Side-chain substitutions in a minibinder against Methanoregula ferredoxin

The starting design is an 85-residue helical minibinder that meets its target, a ferredoxin from Methanoregula, with its second, third and fourth helices. All structures and binding outcomes here are computed predictions, not measurements.

Target sequence: MEQVPWYEWNIYCAQMLHAKTGRRKGVYMKVTIDRKQCVSCGSCWDSCPELFVQNEKDSFSQIVPEYQENGDPAKSTEIPDTTSCARDAADLCPATIITIVE

Starting design: DEEYLERVLKKFYKKYGVDPEYVKKQIKKIRKKLKSKEGRRKMKKLLKKMVKRVEEYEKNGMSEENLKKLVTIIISAFQAYKEAN

Computed backbone of the complex, before any changes:
Amino acid sequence: MEQVPWYEWNIYCAQMLHAKTGRRKGVYMKVTIDRKQCVSCGSCWDSCPELFVQNEKDSFSQIVPEYQENGDPAKSTEIPDTTSCARDAADLCPATIITIVE
Amino acid sequence: DEEYLERVLKKFYKKYGVDPEYVKKQIKKIRKKLKSKEGRRKMKKLLKKMVKRVEEYEKNGMSEENLKKLVTIIISAFQAYKEAN
């Protein structure tokens, strides 16, 4: 390993420490919905309309098309972990069908 | 108010019915959300919205099968809410 400047060494060590703990907290998350268990209560798209919308054909919650992974209404792309309403939606969902993977 | 929710949910229960075993499972999951005062406040607000949403869906022709699923969740949440308070 080549020597790095001291200020870059501190950044490097912080990044390595987070990687070694096996968790990348606060960077990105993925959101999934078990849509077959959705009851169309509306809590997710009421609390987090930027990420959730009701599908007009089946009435179930879906990830907004902008953030769908490969057009999958049940899966988001990786999104910044600063989207706090996604956690609120998952916590409030009475059917407990929203999962956040970090 | 809780009296209003009780009256409306009794009507929904009579109309759609629920599976008691499924209600028991849902209450266990919902209980975790009600440990805090904020969680209980949010659930009370959500219960009122969900009841209104059933009425909207009835007018808009949602299937009885899907309505039964939503009503079941509402009844489970209301039971968990009453237990937490």

On binder helix 2, Lys33 lies against target Asp91 and hydrogen-bonds to the backbone of Asp91 and Cys93. On helix 3, Leu46 touches target Ser43, Leu92 and Pro94, and Met50 touches Cys41. Binder Arg53 hydrogen-bonds to the target's Cys41 backbone, lies along Gly42 and forms a salt bridge with Asp46, while binder Tyr57 hydrogen-bonds to the target's Ser40 backbone and Gln54. From helix 4, Leu70 covers target Val39 and Cys41, and Ile73 covers Val39, Pro94 and Ala95. Each variant is compared with the parent sequence, the best design up to that point.

The first variant is L46Q/R53L/M62L/I73F, and its predicted consequence for complex formation is a large loss. Binder Leu53 touches target Cys41 but cannot make arginine's hydrogen bond or salt bridge. Gln46 gains a hydrogen bond to the target's Leu92 backbone but leaves Ser43, Leu62 settles against Ser40, and Phe73 keeps isoleucine's partners. The lost arginine contacts are a plausible cause, though no substitution is isolated.

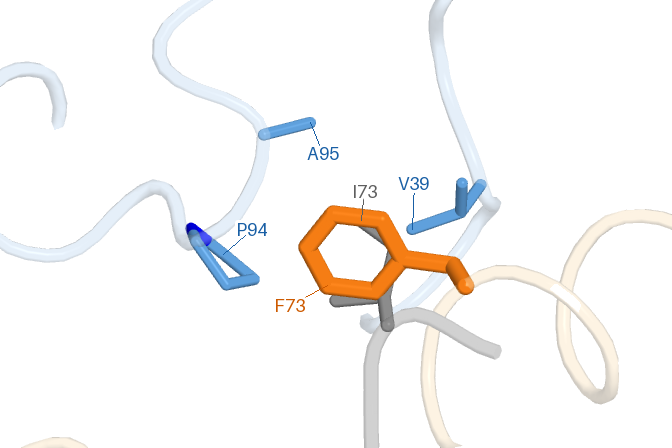
I73F beside target Val39, Pro94 and Ala95, with the old side chain gray, the new one orange and target residues blue. Throughout, dashed lines are the polar contacts of just the one model drawn; some don't hold up in repeat predictions, and the text doesn't count them.

What is modeled next is L46V/M50Y/K69M/L70A, and it appears to impair binding. Binder Tyr50 reaches target Val39 and Pro94 as well as Cys41, and Met69 rests on Val39. However, the shorter Val46 loses target Pro94, Ala70 only grazes Val39, and binder Lys33 loses its backbone hydrogen bonds. The added contacts apparently do not offset these losses.

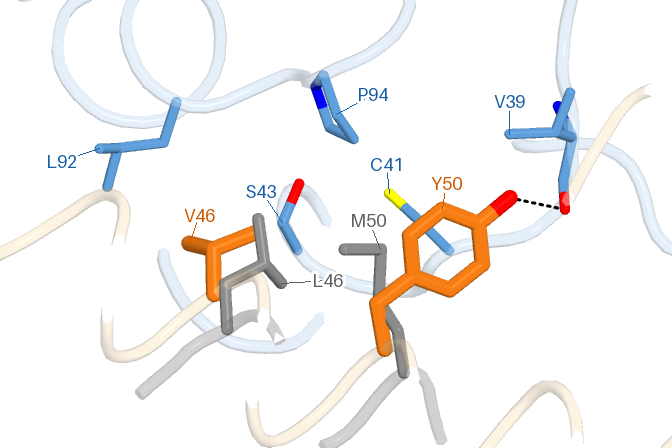
L46V and M50Y with target Val39, Cys41, Ser43, Leu92 and Pro94.

L46M/R53Y/Y57F/L70E appears to impair predicted binding severely. No reliable arrangement of the complex emerges, so only the old contacts offer clues. The variant removes the charge of binder Arg53 and the hydroxyl of Tyr57, and puts a carboxylate where Leu70 covered nonpolar target Val39.

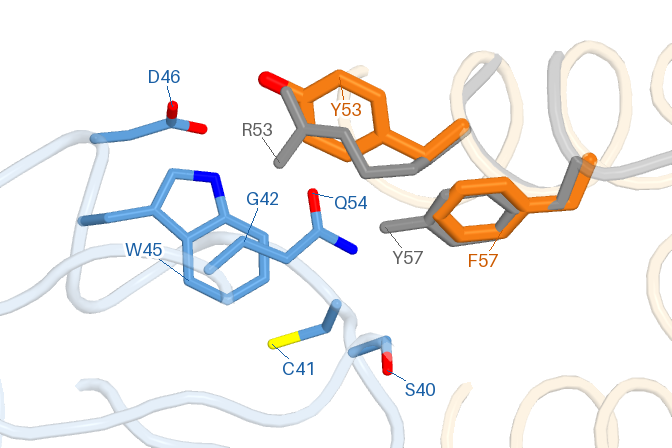
R53Y and Y57F laid onto the parent's pose, near target Ser40, Cys41, Asp46 and Gln54.

For E3D, the predicted consequence for complex formation is essentially no difference. This helix 1 position has no lasting target contact with either acidic side chain.

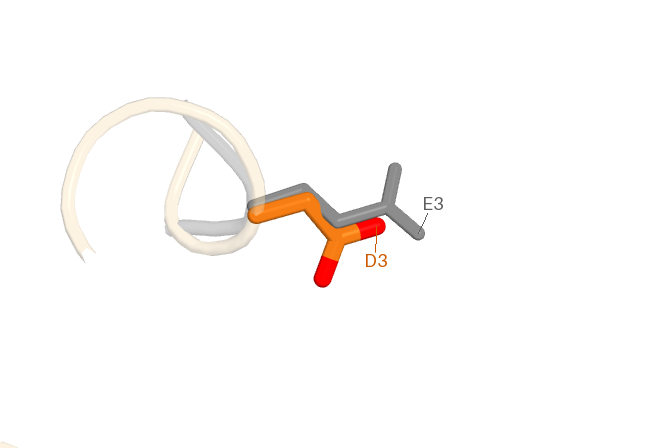
E3D, with no target residue close enough to be drawn.

Modeled here is K29V/L46V/Y57R/K69A, which appears to weaken binding greatly. The complex cannot be placed with confidence. Binder Lys29 and Lys69 only brushed the target, so shortening Leu46 and replacing the ring of Tyr57 against target Ser40 are the likelier causes, though neither is separated from the rest.

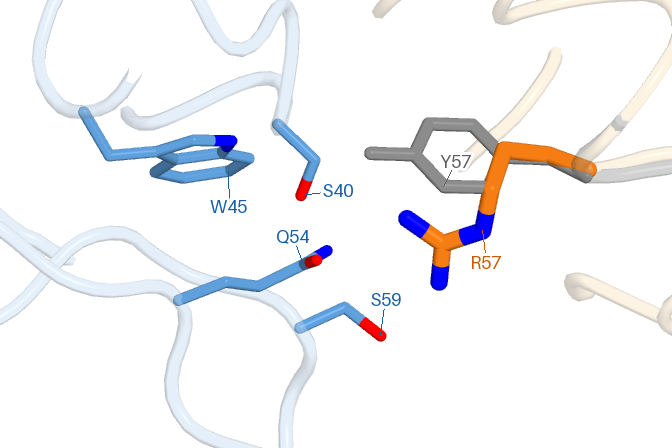
Y57R laid onto the parent's pose, near target Ser40, Trp45, Gln54 and Ser59.

K33R/M50N/R53N/K69H is predicted to impair binding sharply. Again there is no dependable binding geometry. Binder Asn53 is short and neutral where arginine reached target Asp46, and Asn50 replaces a nonpolar contact with Cys41. The result says little about K33R alone, which keeps its charge.

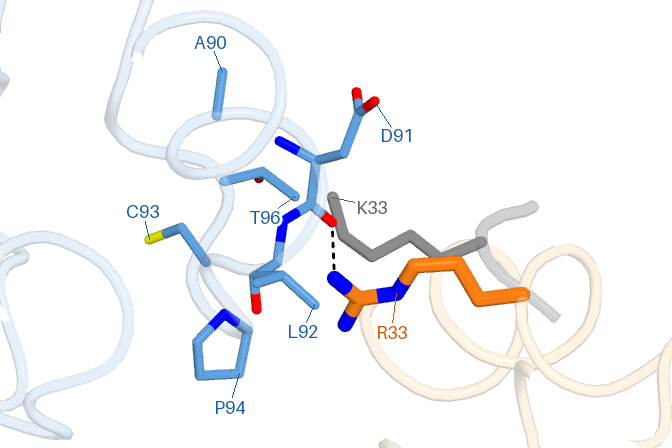
K33R near target Asp91, Leu92, Cys93 and Pro94.

With R53F, the computed consequence for complex formation is a large loss. This single substitution is enough to leave the docking uncertain. Phenylalanine can neither donate a hydrogen bond to the target's Cys41 backbone nor pair with Asp46. Arginine probably matters because it does both, which fits the losses in the leucine, tyrosine and asparagine variants.

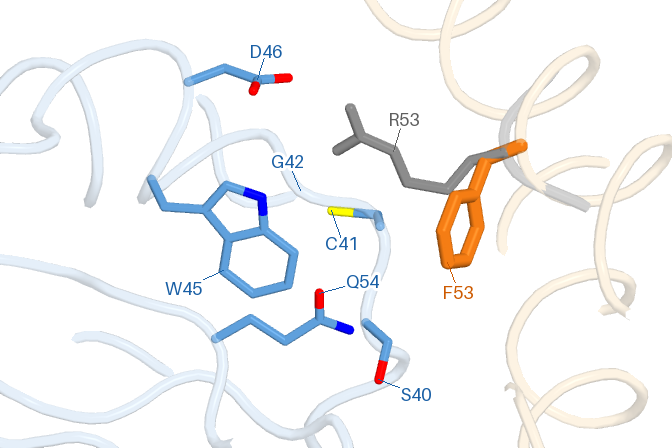
R53F laid onto the parent's pose, near target Cys41, Gly42 and Asp46.

The substitution modeled in this case is K33E, and it appears to impair binding greatly. Binder Glu33 scarcely reaches target Asp91, and the hydrogen bonds to the Asp91 and Cys93 backbone disappear. Binder Leu46 also loses target Pro94. A carboxylate is likely a poor partner for backbone carbonyls and a neighboring aspartate, all of which suit lysine.

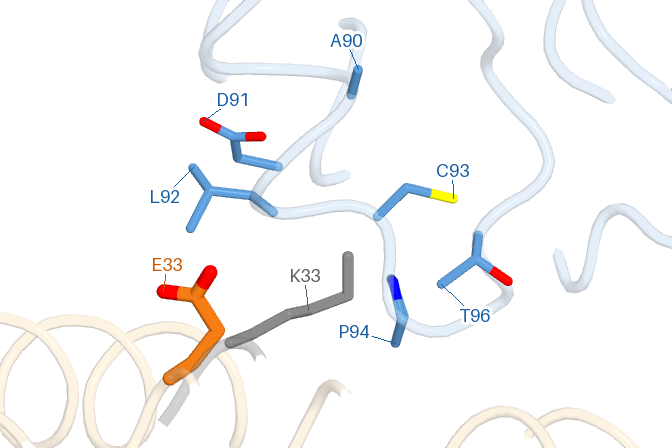
K33E near target Asp91, Leu92, Cys93 and Pro94.

G39M appears to improve predicted binding. Glycine at this helix 3 position made no sustained contact, whereas methionine lies against target Asp91 and Leu92, and binder Lys42 now meets Leu92 too. The flexible nonpolar side chain probably covers previously unused surface, and it may also steady the helix. This variant becomes the parent sequence.

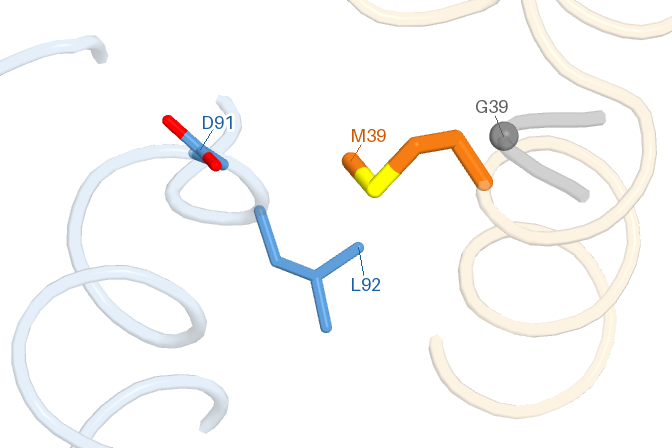
G39M with target Asp91 and Leu92.

For I30V/Y57H/L70F/I73T, the expected consequence for complex formation is a large loss. The binder shifts: His57 no longer holds target Ser40 or Gln54, Phe70 loses Cys41, and Val30 draws back from Pro94, although Thr73 keeps isoleucine's partners. Binder Gln26 gains hydrogen bonds, but Lys33 loses its own and Arg53 loses its salt bridge. The damage is too widespread to assign to one substitution.

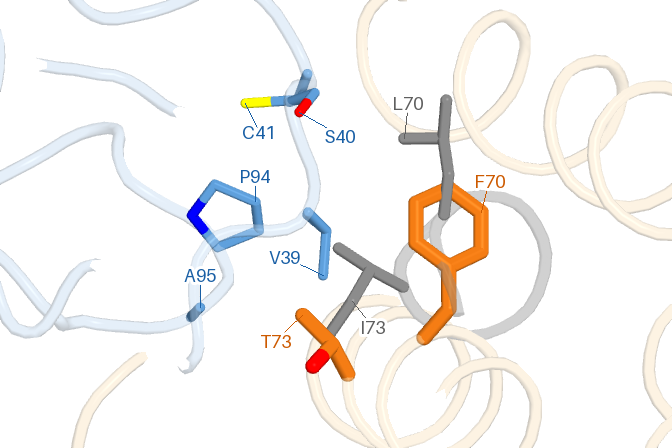
I73T and L70F with target Val39, Ser40, Cys41, Pro94 and Ala95.

What is modeled now is L46V/K49Q/K69W/I73Y, and it appears to reduce binding greatly. The binder moves, leaving Val46 with only target Ser43 and Tyr73 with only Pro94. Binder Gln49 touches target Asp46, but Trp69 merely skims Val39 despite its size. Poorer coverage of the target's nonpolar patch may explain the loss.

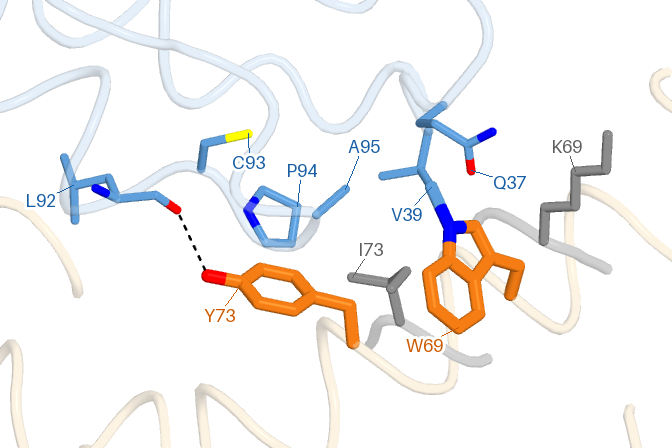
I73Y and K69W near target Gln37, Val39, Pro94 and Ala95.

K49D appears to have no real effect on predicted binding. Binder Lys49 only brushed target Asp46, and aspartate brings a like charge close to it. Any repulsion seems tolerable at this peripheral position. The parent keeps lysine.

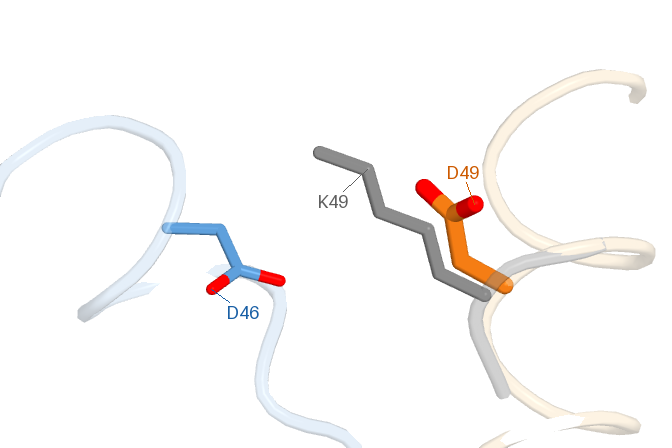
K49D beside target Asp46.

For Q26H/K69R/I73V/N85Q, the predicted consequence for complex formation is a gain. Binder Arg69 rests on target Val39 and hydrogen-bonds to the Cys38 backbone, where lysine made only glancing contact. The smaller Val73 retains target Val39, Pro94 and Ala95, while His26 makes faint contact and Gln85 nothing lasting. As the binder shifts, its Lys33 exchanges backbone hydrogen bonds for a salt bridge with target Asp91, and Met43 meets Leu92, although Leu46 leaves Pro94. Arg69 is a plausible contributor, but the credit cannot be divided. All four substitutions join G39M in the parent sequence.

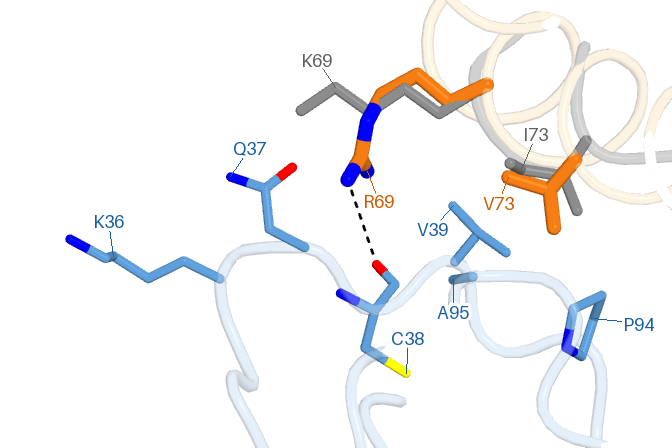
I73V and K69R near target Cys38, Val39, Pro94 and Ala95.

Modeled in this case is A77I, which appears to impair binding severely. On helix 4, isoleucine presses against target Pro94, which alanine hardly reached. Binder Ile30 loses that proline, and Lys33 loses its salt bridge with target Asp91, regaining only a backbone hydrogen bond. The extra bulk probably crowds helix 2 out of place.

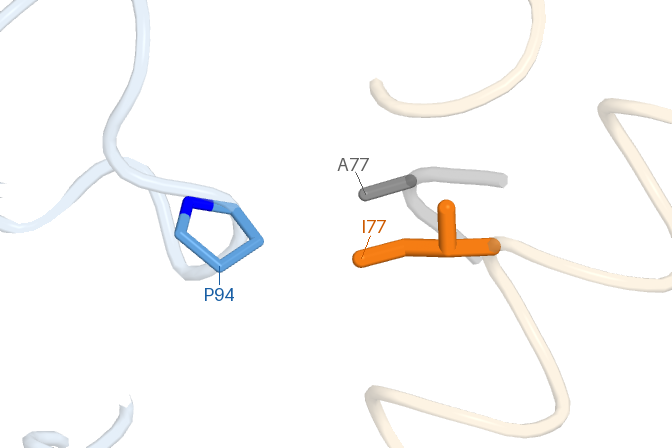
A77I beside target Pro94.

I30N appears to leave predicted binding about the same. Binder Asn30 keeps contact with target Pro94 and adds a hydrogen bond to its backbone. That bond may simply repay the cost of taking a polar group out of water. The parent keeps isoleucine.

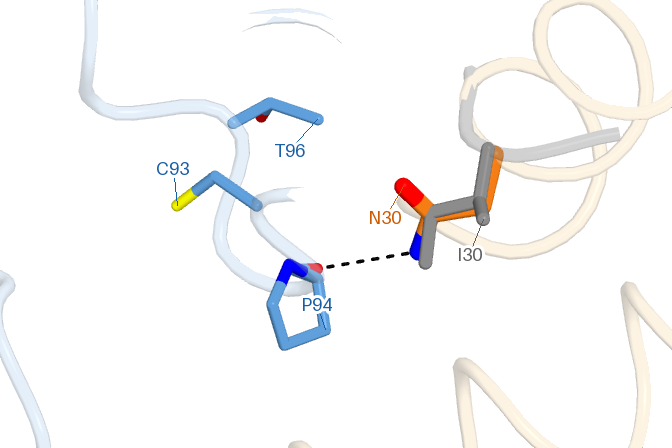
I30N with target Cys93, Pro94 and Thr96.

With V73A, the computed consequence for complex formation is little or no difference. Binder Ala73 loses target Ala95 but still touches Val39 and Pro94, suggesting that a small side chain suffices here. The parent keeps valine.

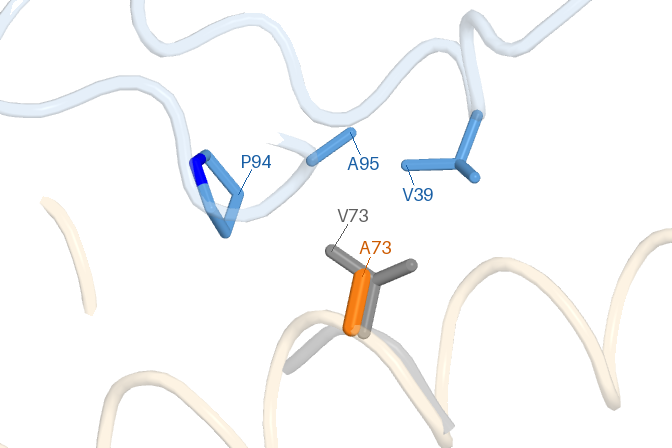
V73A with target Val39, Pro94 and Ala95.

The best design overall is Q26H/G39M/K69R/I73V/N85Q. It is predicted to bind far better than the starting design, with a confidently modeled interface.

Final design: DEEYLERVLKKFYKKYGVDPEYVKKHIKKIRKKLKSKEMRRKMKKLLKKMVKRVEEYEKNGMSEENLKRLVTVIISAFQAYKEAQ

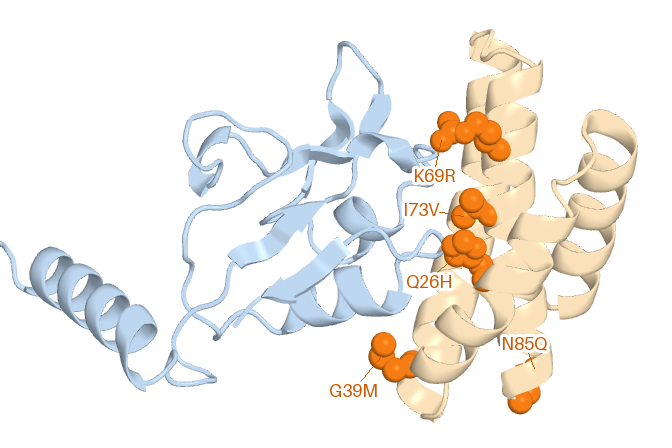
The whole final complex, with the target pale blue, the binder pale orange and side chains that differ from the start as orange spheres.

For this target, the predictions favor positive side chains at two binder positions: Arg53, which joins the target's Cys41 backbone and Asp46, and Lys33, beside target Asp91. A single substitution at either, to phenylalanine and glutamate respectively, causes a large predicted loss. They also favor nonpolar cover over target Leu92, with the clearest evidence for binder Met39, alongside Met43 and Leu46.

Binder Met50, Leu70 and Val73 cover the target's patch of Val39, Cys41 and Pro94, while Tyr57 and Arg69 hydrogen-bond to the loop from Cys38 to Ser40. These are worth retaining, although positions 46, 50, 57, 69 and 70 are tested only in combinations. Binder positions 3, 30, 49 and 73 tolerate the single substitutions tried. The predictions argue against bulk at position 77 and, less directly, against aromatic rings at 73 or shortening Leu46. Added contact seems to help only when the neighboring charged and nonpolar contacts stay engaged.